The target is an anti-sigma regulatory factor from Mycobacteriaceae. Its site is a helical surface where exposed leucines lie among acidic side chains, asparagines and arginines.

Target sequence: MTAAETLEHCVVADAARVGQVREEFSRWLRQFDLSPDRHNDLVLAVNEALANAAEFAYVRHSAPGEVRLVARFDAPSRSISVRISDDGNWREPTSSDIPALRGRGIPLMRSLADDADIERSPHGTTVRMRFDRVGDNMTERSSVLQ

Starting design, a 66-residue helical minibinder: SRDELIEELAEYVIKYAEEELHKMYARKIRRLGREGDSMVDDILARLADLMPDDPEVQKIYEKIQQ

Modelled complex:
Amino acid sequence: MTAAETLEHCVVADAARVGQVREEFSRWLRQFDLSPDRHNDLVLAVNEALANAAEFAYVRHSAPGEVRLVARFDAPSRSISVRISDDGNWREPTSSDIPALRGRGIPLMRSLADDADIERSPHGTTVRMRFDRVGDNMTERSSVLQ
Amino acid sequence: SRDELIEELAEYVIKYAEEELHKMYARKIRRLGREGDSMVDDILARLADLMPDDPEVQKIYEKIQQ
Repeated sequence: MTAAETLEHCVVADAARVGQVREEFSRWLRQFDLSPDRHNDLVLAVNEALANAAEFAYVRHSAPGEVRLVARFDAPSRSISVRISDDGNWREPTSSDIPALRGRGIPLMRSLADDADIERSPHGTTVRMRFDRVGDNMTERSSVLQ
Repeated sequence: SRDELIEELAEYVIKYAEEELHKMYARKIRRLGREGDSMVDDILARLADLMPDDPEVQKIYEKIQQ
């Protein structure tokens, strides 16, 4: 694992383990000199994706599978990309009796990330988010207007 | 009003929640501060789910939903 530019974790998809991954992501972010508000926004966006995997990816399995986080800082573009994926066995479409599962956290992720994409397949779900202007403090200036 | 109830919920969570994650969501609502945003609705629902056994959070959330 490259020390400063990439973070990777693969854990069992349960609440305790995804909380630990969220904490590791929060620590990894400290190197980028983000404002407190911006740091929190990235952590919240990642938390929504991790929580979805822990809550929904393996609901039809006898035991939970894994969720994988890969975060990369791209110095040329000054952006962070995050991919959160699971290998859940989605053999069938999500039934209409759980539409809330499909919608939870997606508006928040799309609002907090500069780009957010969710791909679903019979072999799992992948969430991809991009956060631009890493090292820019414009968000902190906006919070002062409150 | 709805905005007053949202601020009340955020103040309560910031003051009394034991988990930093819960406080982070509450601080985000305060930074947003505006009615009618689907993002605010998502955060409110998440806080209610994170704190299902806190009667004050549940009471305030129910008033917001009226």

Nothing is measured in the lab: every structure and every effect on binding is a computed prediction.

At the start, the binder's second helix lays Leu21, Met24, Tyr25, Lys28 and Arg31 against target Arg22 and the stretch from Asp37 to Glu48. From the third helix, Met39 and Ile43 meet target Leu108, while Arg46 and Asp49 pair with charged target residues.

## Variant 1: Leu21Glu

The predicted effect of Leu21Glu is to weaken binding. In the second helix, Leu21 rests against target Arg22 and Asn47. Glutamate trades that packing for a hydrogen bond to Asn47. Binder Met24 picks up contacts with both residues, while binder Arg46 loses its salt bridge to target Glu55. Nonpolar packing probably suits this spot better than a charged group. The starting design remains the current lead.

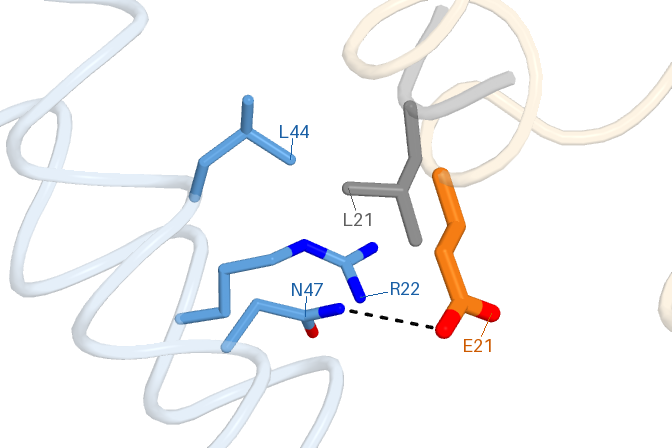
Leu21Glu, with the old side chain in gray, the new one in orange, and target Arg22, Leu44 and Asn47 in blue. Throughout, dashed lines are the polar contacts of just the one model drawn; only those that persist from model to model count as bonds in the text.

## Variant 2: Leu21Ile/Asp49Glu

Modelled against the target, Leu21Ile/Asp49Glu shows a gain in affinity. Ile21 still lies against target Arg22 and Asn47, and Glu49 keeps the salt bridge to target Arg104. The backbone of binder Met24 gains a hydrogen bond to target Asn40, and binder Arg46 releases target Glu55. These contacts do not clearly explain the gain, and neither replacement can be credited alone. Both are carried forward.

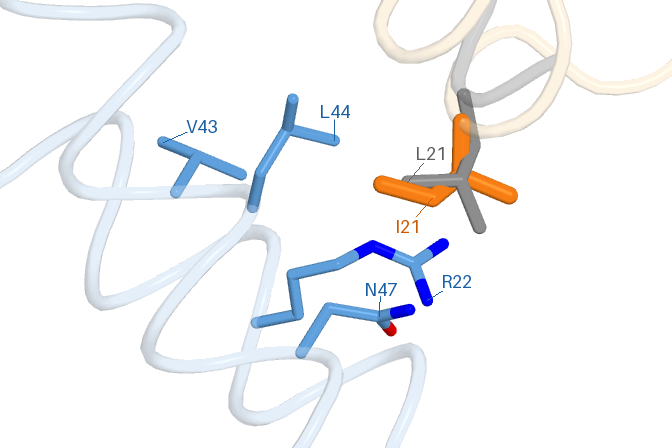
Leu21Ile beside target Arg22, Val43, Leu44 and Asn47.

## Variant 3: Lys28Asn

With Lys28Asn, the predicted complex seems far more loosely bound. In the second helix, Lys28 runs along target Leu44 and forms a salt bridge with Asp41. The shorter, neutral asparagine still touches Leu44, but the binder shifts, and Asn28 hydrogen bonds to target Asn47 and Glu48. The lost charge pair probably helps hold the binder in register. The current lead keeps Lys28.

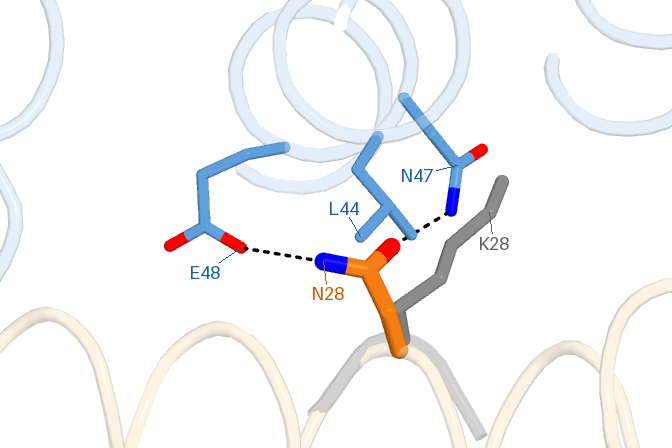
Lys28Asn near target Leu44, Asn47 and Glu48, with the old binder laid onto the new pose.

## Variant 4: Arg31Lys

If the binder takes Arg31Lys, its complex is expected to form more readily. Arg31, further along the second helix, forms salt bridges with target Asp37 and Asp41. Lysine only leans on Asp37, and binder Met39 also loses touch with target Leu108. The contacts show only losses, so they leave the improvement unexplained. Lys31 joins the current lead.

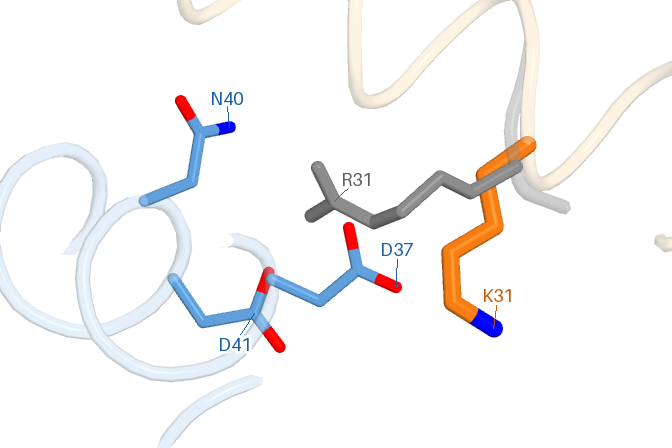
Arg31Lys with target Asp37, Asn40 and Asp41.

## Variant 5: Arg46Tyr

Arg46Tyr is predicted to weaken binding. From the third helix, Arg46 lies against target Glu48 and pairs with its charge. The neutral tyrosine ring settles against target Arg104 instead. Binder Met39 regains target Leu108, but that apparently does not make up for the missing salt bridge. The variant is dropped.

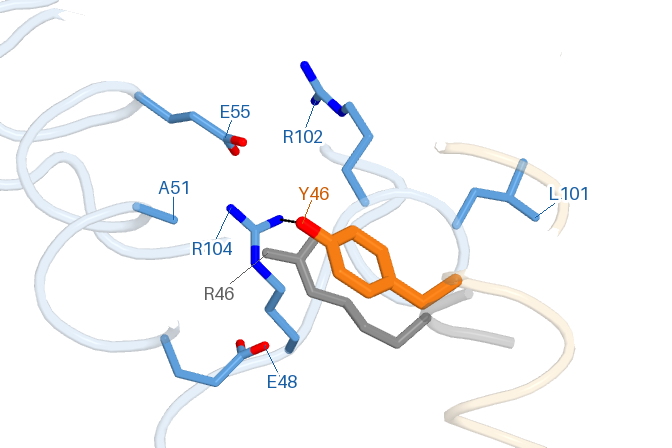
Arg46Tyr among target Glu48, Ala51, Glu55 and Arg104.

## Variant 6: Arg46Lys

Arg46Lys, assessed against the target, gives essentially no change in computed affinity. Lysine loses arginine's packing against target Glu48 but preserves the salt bridge, which suggests that the positive charge matters more than the shape of the group carrying it. The current lead retains Arg46.

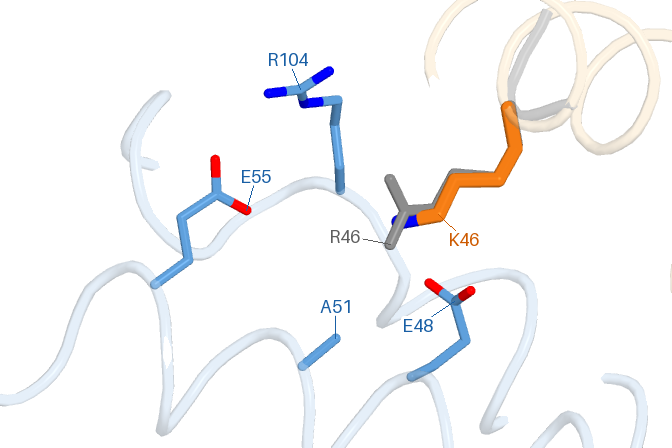
Arg46Lys with target Glu48, Ala51, Glu55 and Arg104.

## Variant 7: Lys31His

With Lys31His, the modelled complex seems more loosely bound. Lys31 touches target Asp37, whereas histidine finds no lasting contact, although binder Met39 returns to target Leu108. Being shorter and mostly uncharged, histidine is probably a poorer partner for this acidic patch. Lys31 stays.

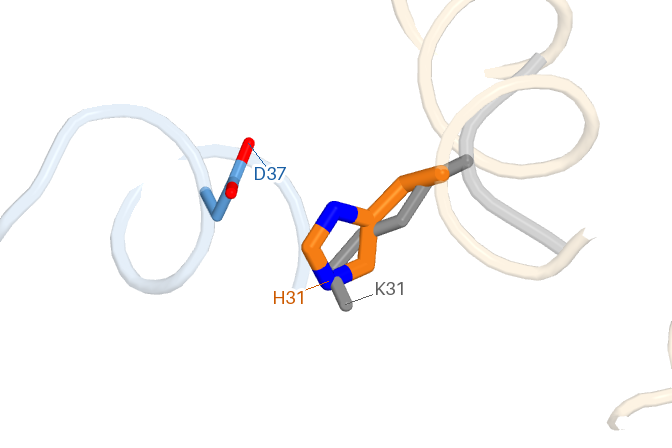
Lys31His next to target Asp37.

## Variant 8: Ile43Phe

A binder carrying Ile43Phe is predicted to form its complex more readily. In the third helix, Ile43 reaches only target Leu108. Phenylalanine keeps that contact and extends to target Leu112, so the larger ring plausibly buries more of this hydrophobic patch. The variant becomes the current lead.

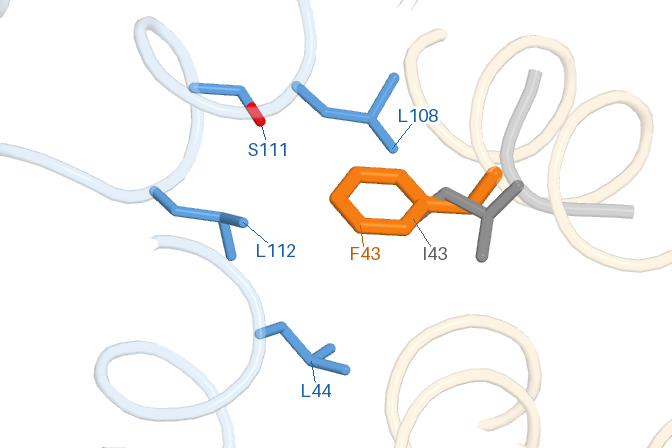
Ile43Phe facing target Leu44, Leu108, Ser111 and Leu112.

## Variant 9: Arg46Lys alongside Phe43

Made in the new lead, Arg46Lys leaves predicted binding about as it is. Arg46 now lies against target Arg104 and Leu108 as well as Glu48. Lysine gives up Arg104 but holds the rest, including the Glu48 salt bridge, again pointing to charge as the main requirement. Arg46 is kept.

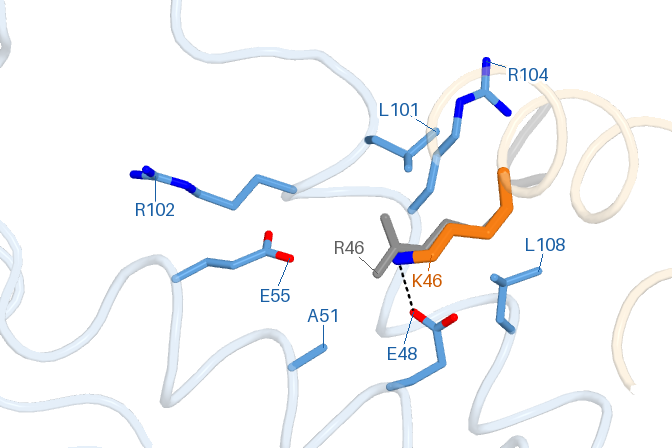
Arg46Lys among target Glu48, Glu55, Arg104 and Leu108.

## Variant 10: Met24Leu/Glu56Arg

Modelled against the target, Met24Leu/Glu56Arg shows no real change in affinity. In the second helix, Met24 covers target Asn40, Val43 and Leu44. Leucine preserves the hydrophobic contacts with Val43 and Leu44 but loses Asn40, including the backbone hydrogen bond. Position 56, in the fourth helix, has no stable target contact with either side chain. Neither replacement is adopted.

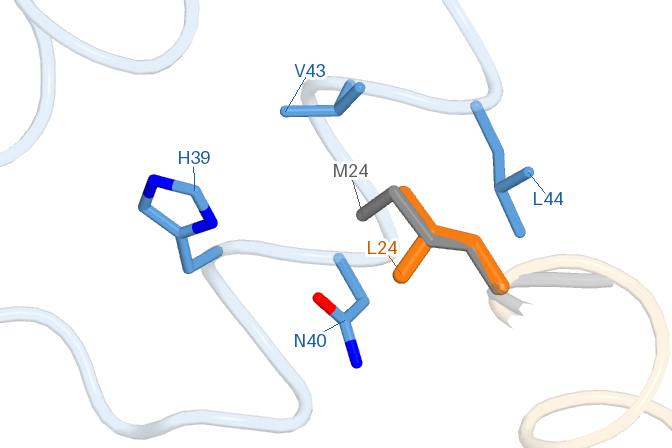
Met24Leu beside target His39, Asn40, Val43 and Leu44.

## Variant 11: Met24Ile/Arg27Asp

With Met24Ile/Arg27Asp, the predicted complex seems about as tightly bound. Ile24 touches target Asn40 and Leu44, losing Val43 and the backbone hydrogen bond. One turn along, Arg27 only grazes target Asn40, and aspartate there puts a negative charge near target Asp37. Binder Lys31 gains a salt bridge to Asp37, while binder Lys28 loses its packing against target Asp41. These effects may offset one another. The current lead is unchanged.

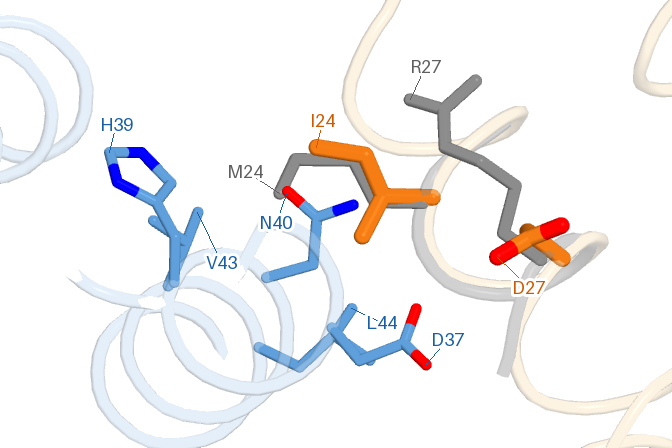
Met24Ile/Arg27Asp with target Asp37, Asn40, Val43 and Leu44.

## Variant 12: Met24Gln/Ala45Asp

After Met24Gln/Ala45Asp, the complex is expected to form about as readily. Gln24 loses target Val43 but keeps methionine's other contacts and adds a hydrogen bond to target Asn40, perhaps an even trade. In the third helix, Ala45 brushes target Arg104, while Asp45 has no consistent partner. Neither replacement is carried forward.

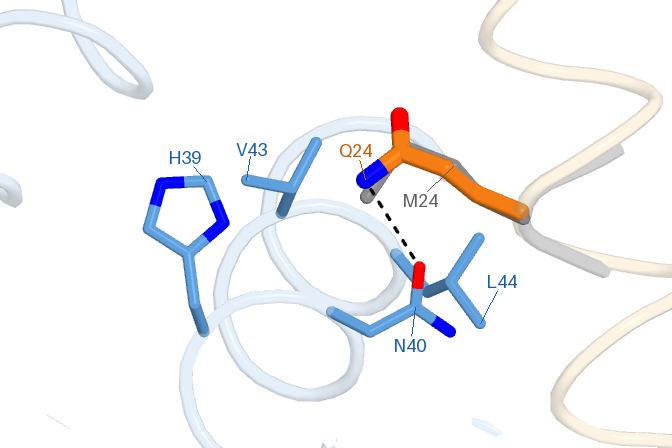
Met24Gln near target His39, Asn40, Val43 and Leu44.

## Variant 13: Glu49Tyr

Glu49Tyr leaves computed binding much as it is. The third helix loses its salt bridge to target Arg104, and the tyrosine lies against target Ala100 and Leu101. Binder Met39 and Asp42 also gain contacts with target Pro107 and Leu108, respectively. The new packing may compensate for the lost charge pair. The current lead keeps Glu49.

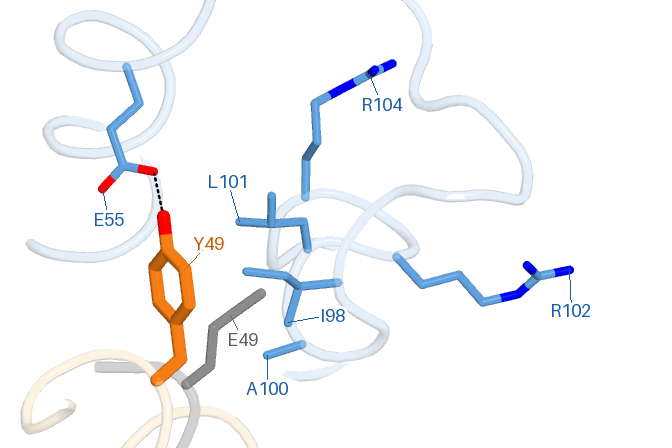
Glu49Tyr among target Glu55, Ala100, Leu101 and Arg104.

## Variant 14: Phe43Leu

Phe43Leu, assessed against the target, gives a loss in predicted affinity. Leucine holds target Leu108 but, like the earlier isoleucine, misses Leu112, supporting the inference that the ring's reach matters. Although binder Met39 regains Leu108, binder Arg46 loses packing against target Glu48 and Leu108, and binder Glu49 approaches the like-charged target Glu55. Phe43 stays.

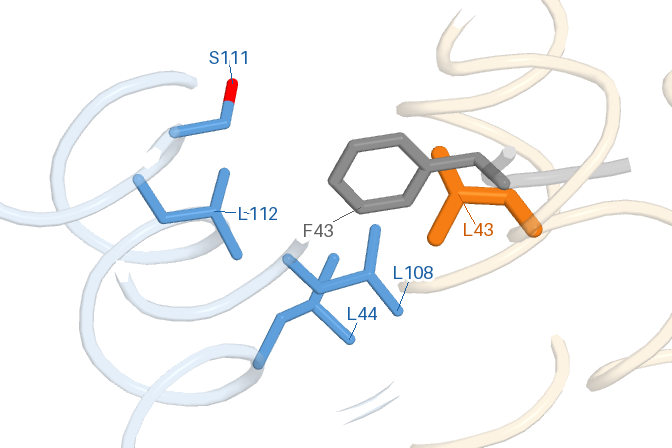
Phe43Leu facing target Leu44, Leu108, Ser111 and Leu112.

## Variant 15: Ser38Met

With Ser38Met, the modelled complex seems about as tightly bound. Neither serine nor methionine at this third-helix position engages the target consistently, so the added hydrophobic bulk presumably has nothing to cover. The current lead retains Ser38.

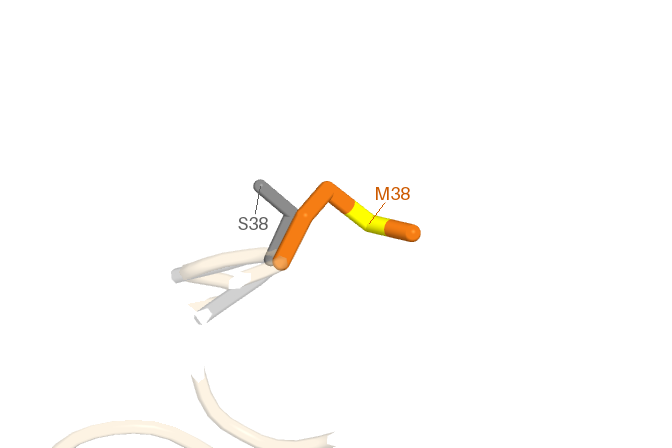
Ser38Met, with no target residue near enough to be drawn.

## Variant 16: Arg46Asp

If the binder takes Arg46Asp, its complex is predicted to form less readily. Arginine's salt bridge to target Glu48 disappears, along with its packing against Glu48, Arg104 and Leu108. Aspartate instead sets a negative charge near Glu48, where repulsion is likely. New contacts from binder Met39 and Asp42 around target Pro107 and Leu108 apparently cannot compensate. The variant is dropped.

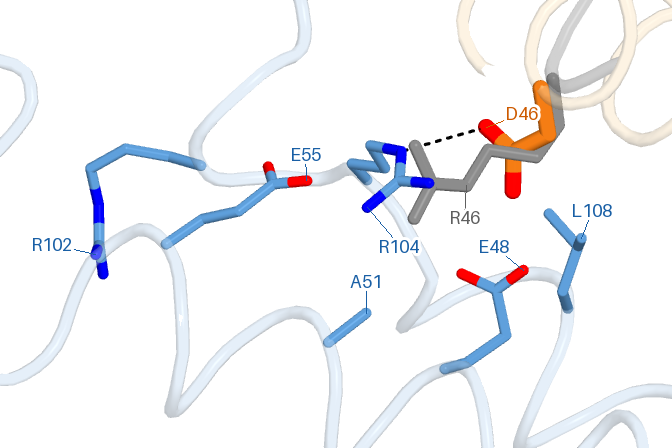
Arg46Asp with target Glu48, Glu55, Arg104 and Leu108.

## Variant 17: Lys28Gly

The predicted effect of Lys28Gly is to weaken binding greatly. In the current lead, Lys28 lies against target Asp41, Leu44 and Leu112 and pairs with the charge of Asp41. Glycine, lacking a side chain, merely skims target Asn40. Binder Lys31 takes over the Asp41 salt bridge, and binder Met39 and Asp42 gain contacts, so the loss suggests that the placement and hydrocarbon stem of Lys28 matter too. Glycine may also destabilize the helix. Lys28 is kept.

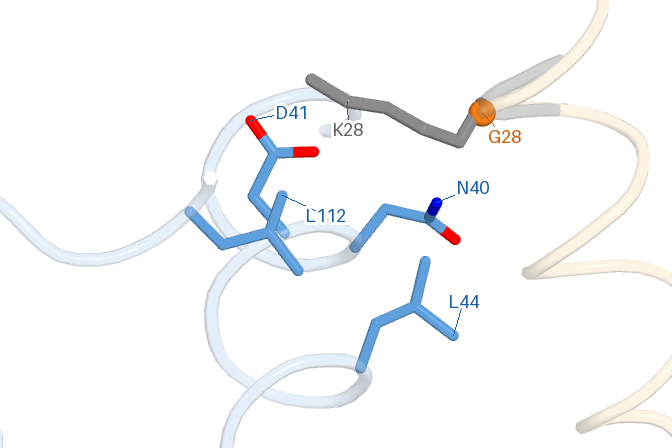
Lys28Gly beside target Asn40, Asp41, Leu44 and Leu112.

## Variant 18: Arg27Met

Modelled against the target, Arg27Met shows no appreciable change in affinity. Both side chains make only glancing contact with target Asn40, suggesting that this second-helix position contributes little. The current lead stands.

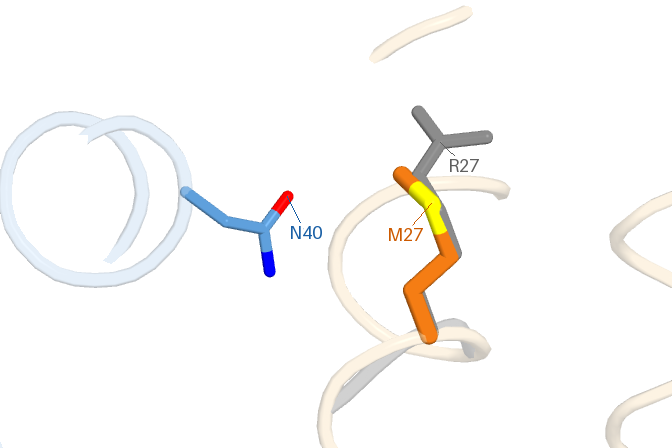
Arg27Met next to target Asn40.

## The final design and what the target favors

The best design overall is variant 8, which carries Leu21Ile/Arg31Lys/Ile43Phe/Asp49Glu relative to the start. It is predicted to bind far better than the starting design, and its interface is modelled with confidence.

Final sequence: SRDELIEELAEYVIKYAEEEIHKMYARKIRKLGREGDSMVDDFLARLAELMPDDPEVQKIYEKIQQ

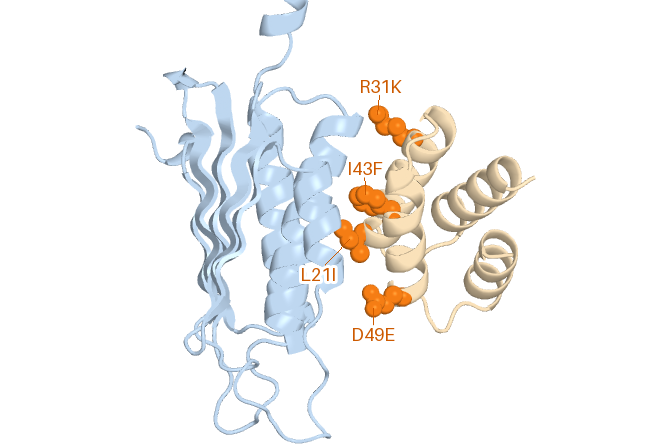
The whole final complex, with the target in pale blue, the binder in pale orange, and side chains that differ from the start as orange spheres.

The predictions favor a binder that covers the target's leucines and places positive charges at the neighboring acids. Binder positions 28, 43 and 46 show this most clearly. Position 28 favors lysine, spanning target Leu44 and Leu112 and pairing with Asp41. Position 43 favors phenylalanine, which reaches both Leu108 and Leu112 on the target. Position 46 takes arginine or lysine opposite target Glu48.

Around them, the predictions favor a nonpolar side chain at binder position 21, and lysine over arginine or histidine at 31. Ile21 and Glu49 are supported only as a pair, and tyrosine serves about as well at 49. Binder Tyr25 lies on target Leu44 and hydrogen bonds to Asn47 and Glu48, and binder Met39 touches target Ser111, but neither is varied. Positions 24, 27, 38, 45 and 56 appear to tolerate the replacements tried, most of them made in pairs.

The changes to avoid, by these predictions, are a short, uncharged residue at 28 above all, followed by an acid at 21 or 46, tyrosine at 46, histidine at 31, and a smaller aliphatic side chain at 43.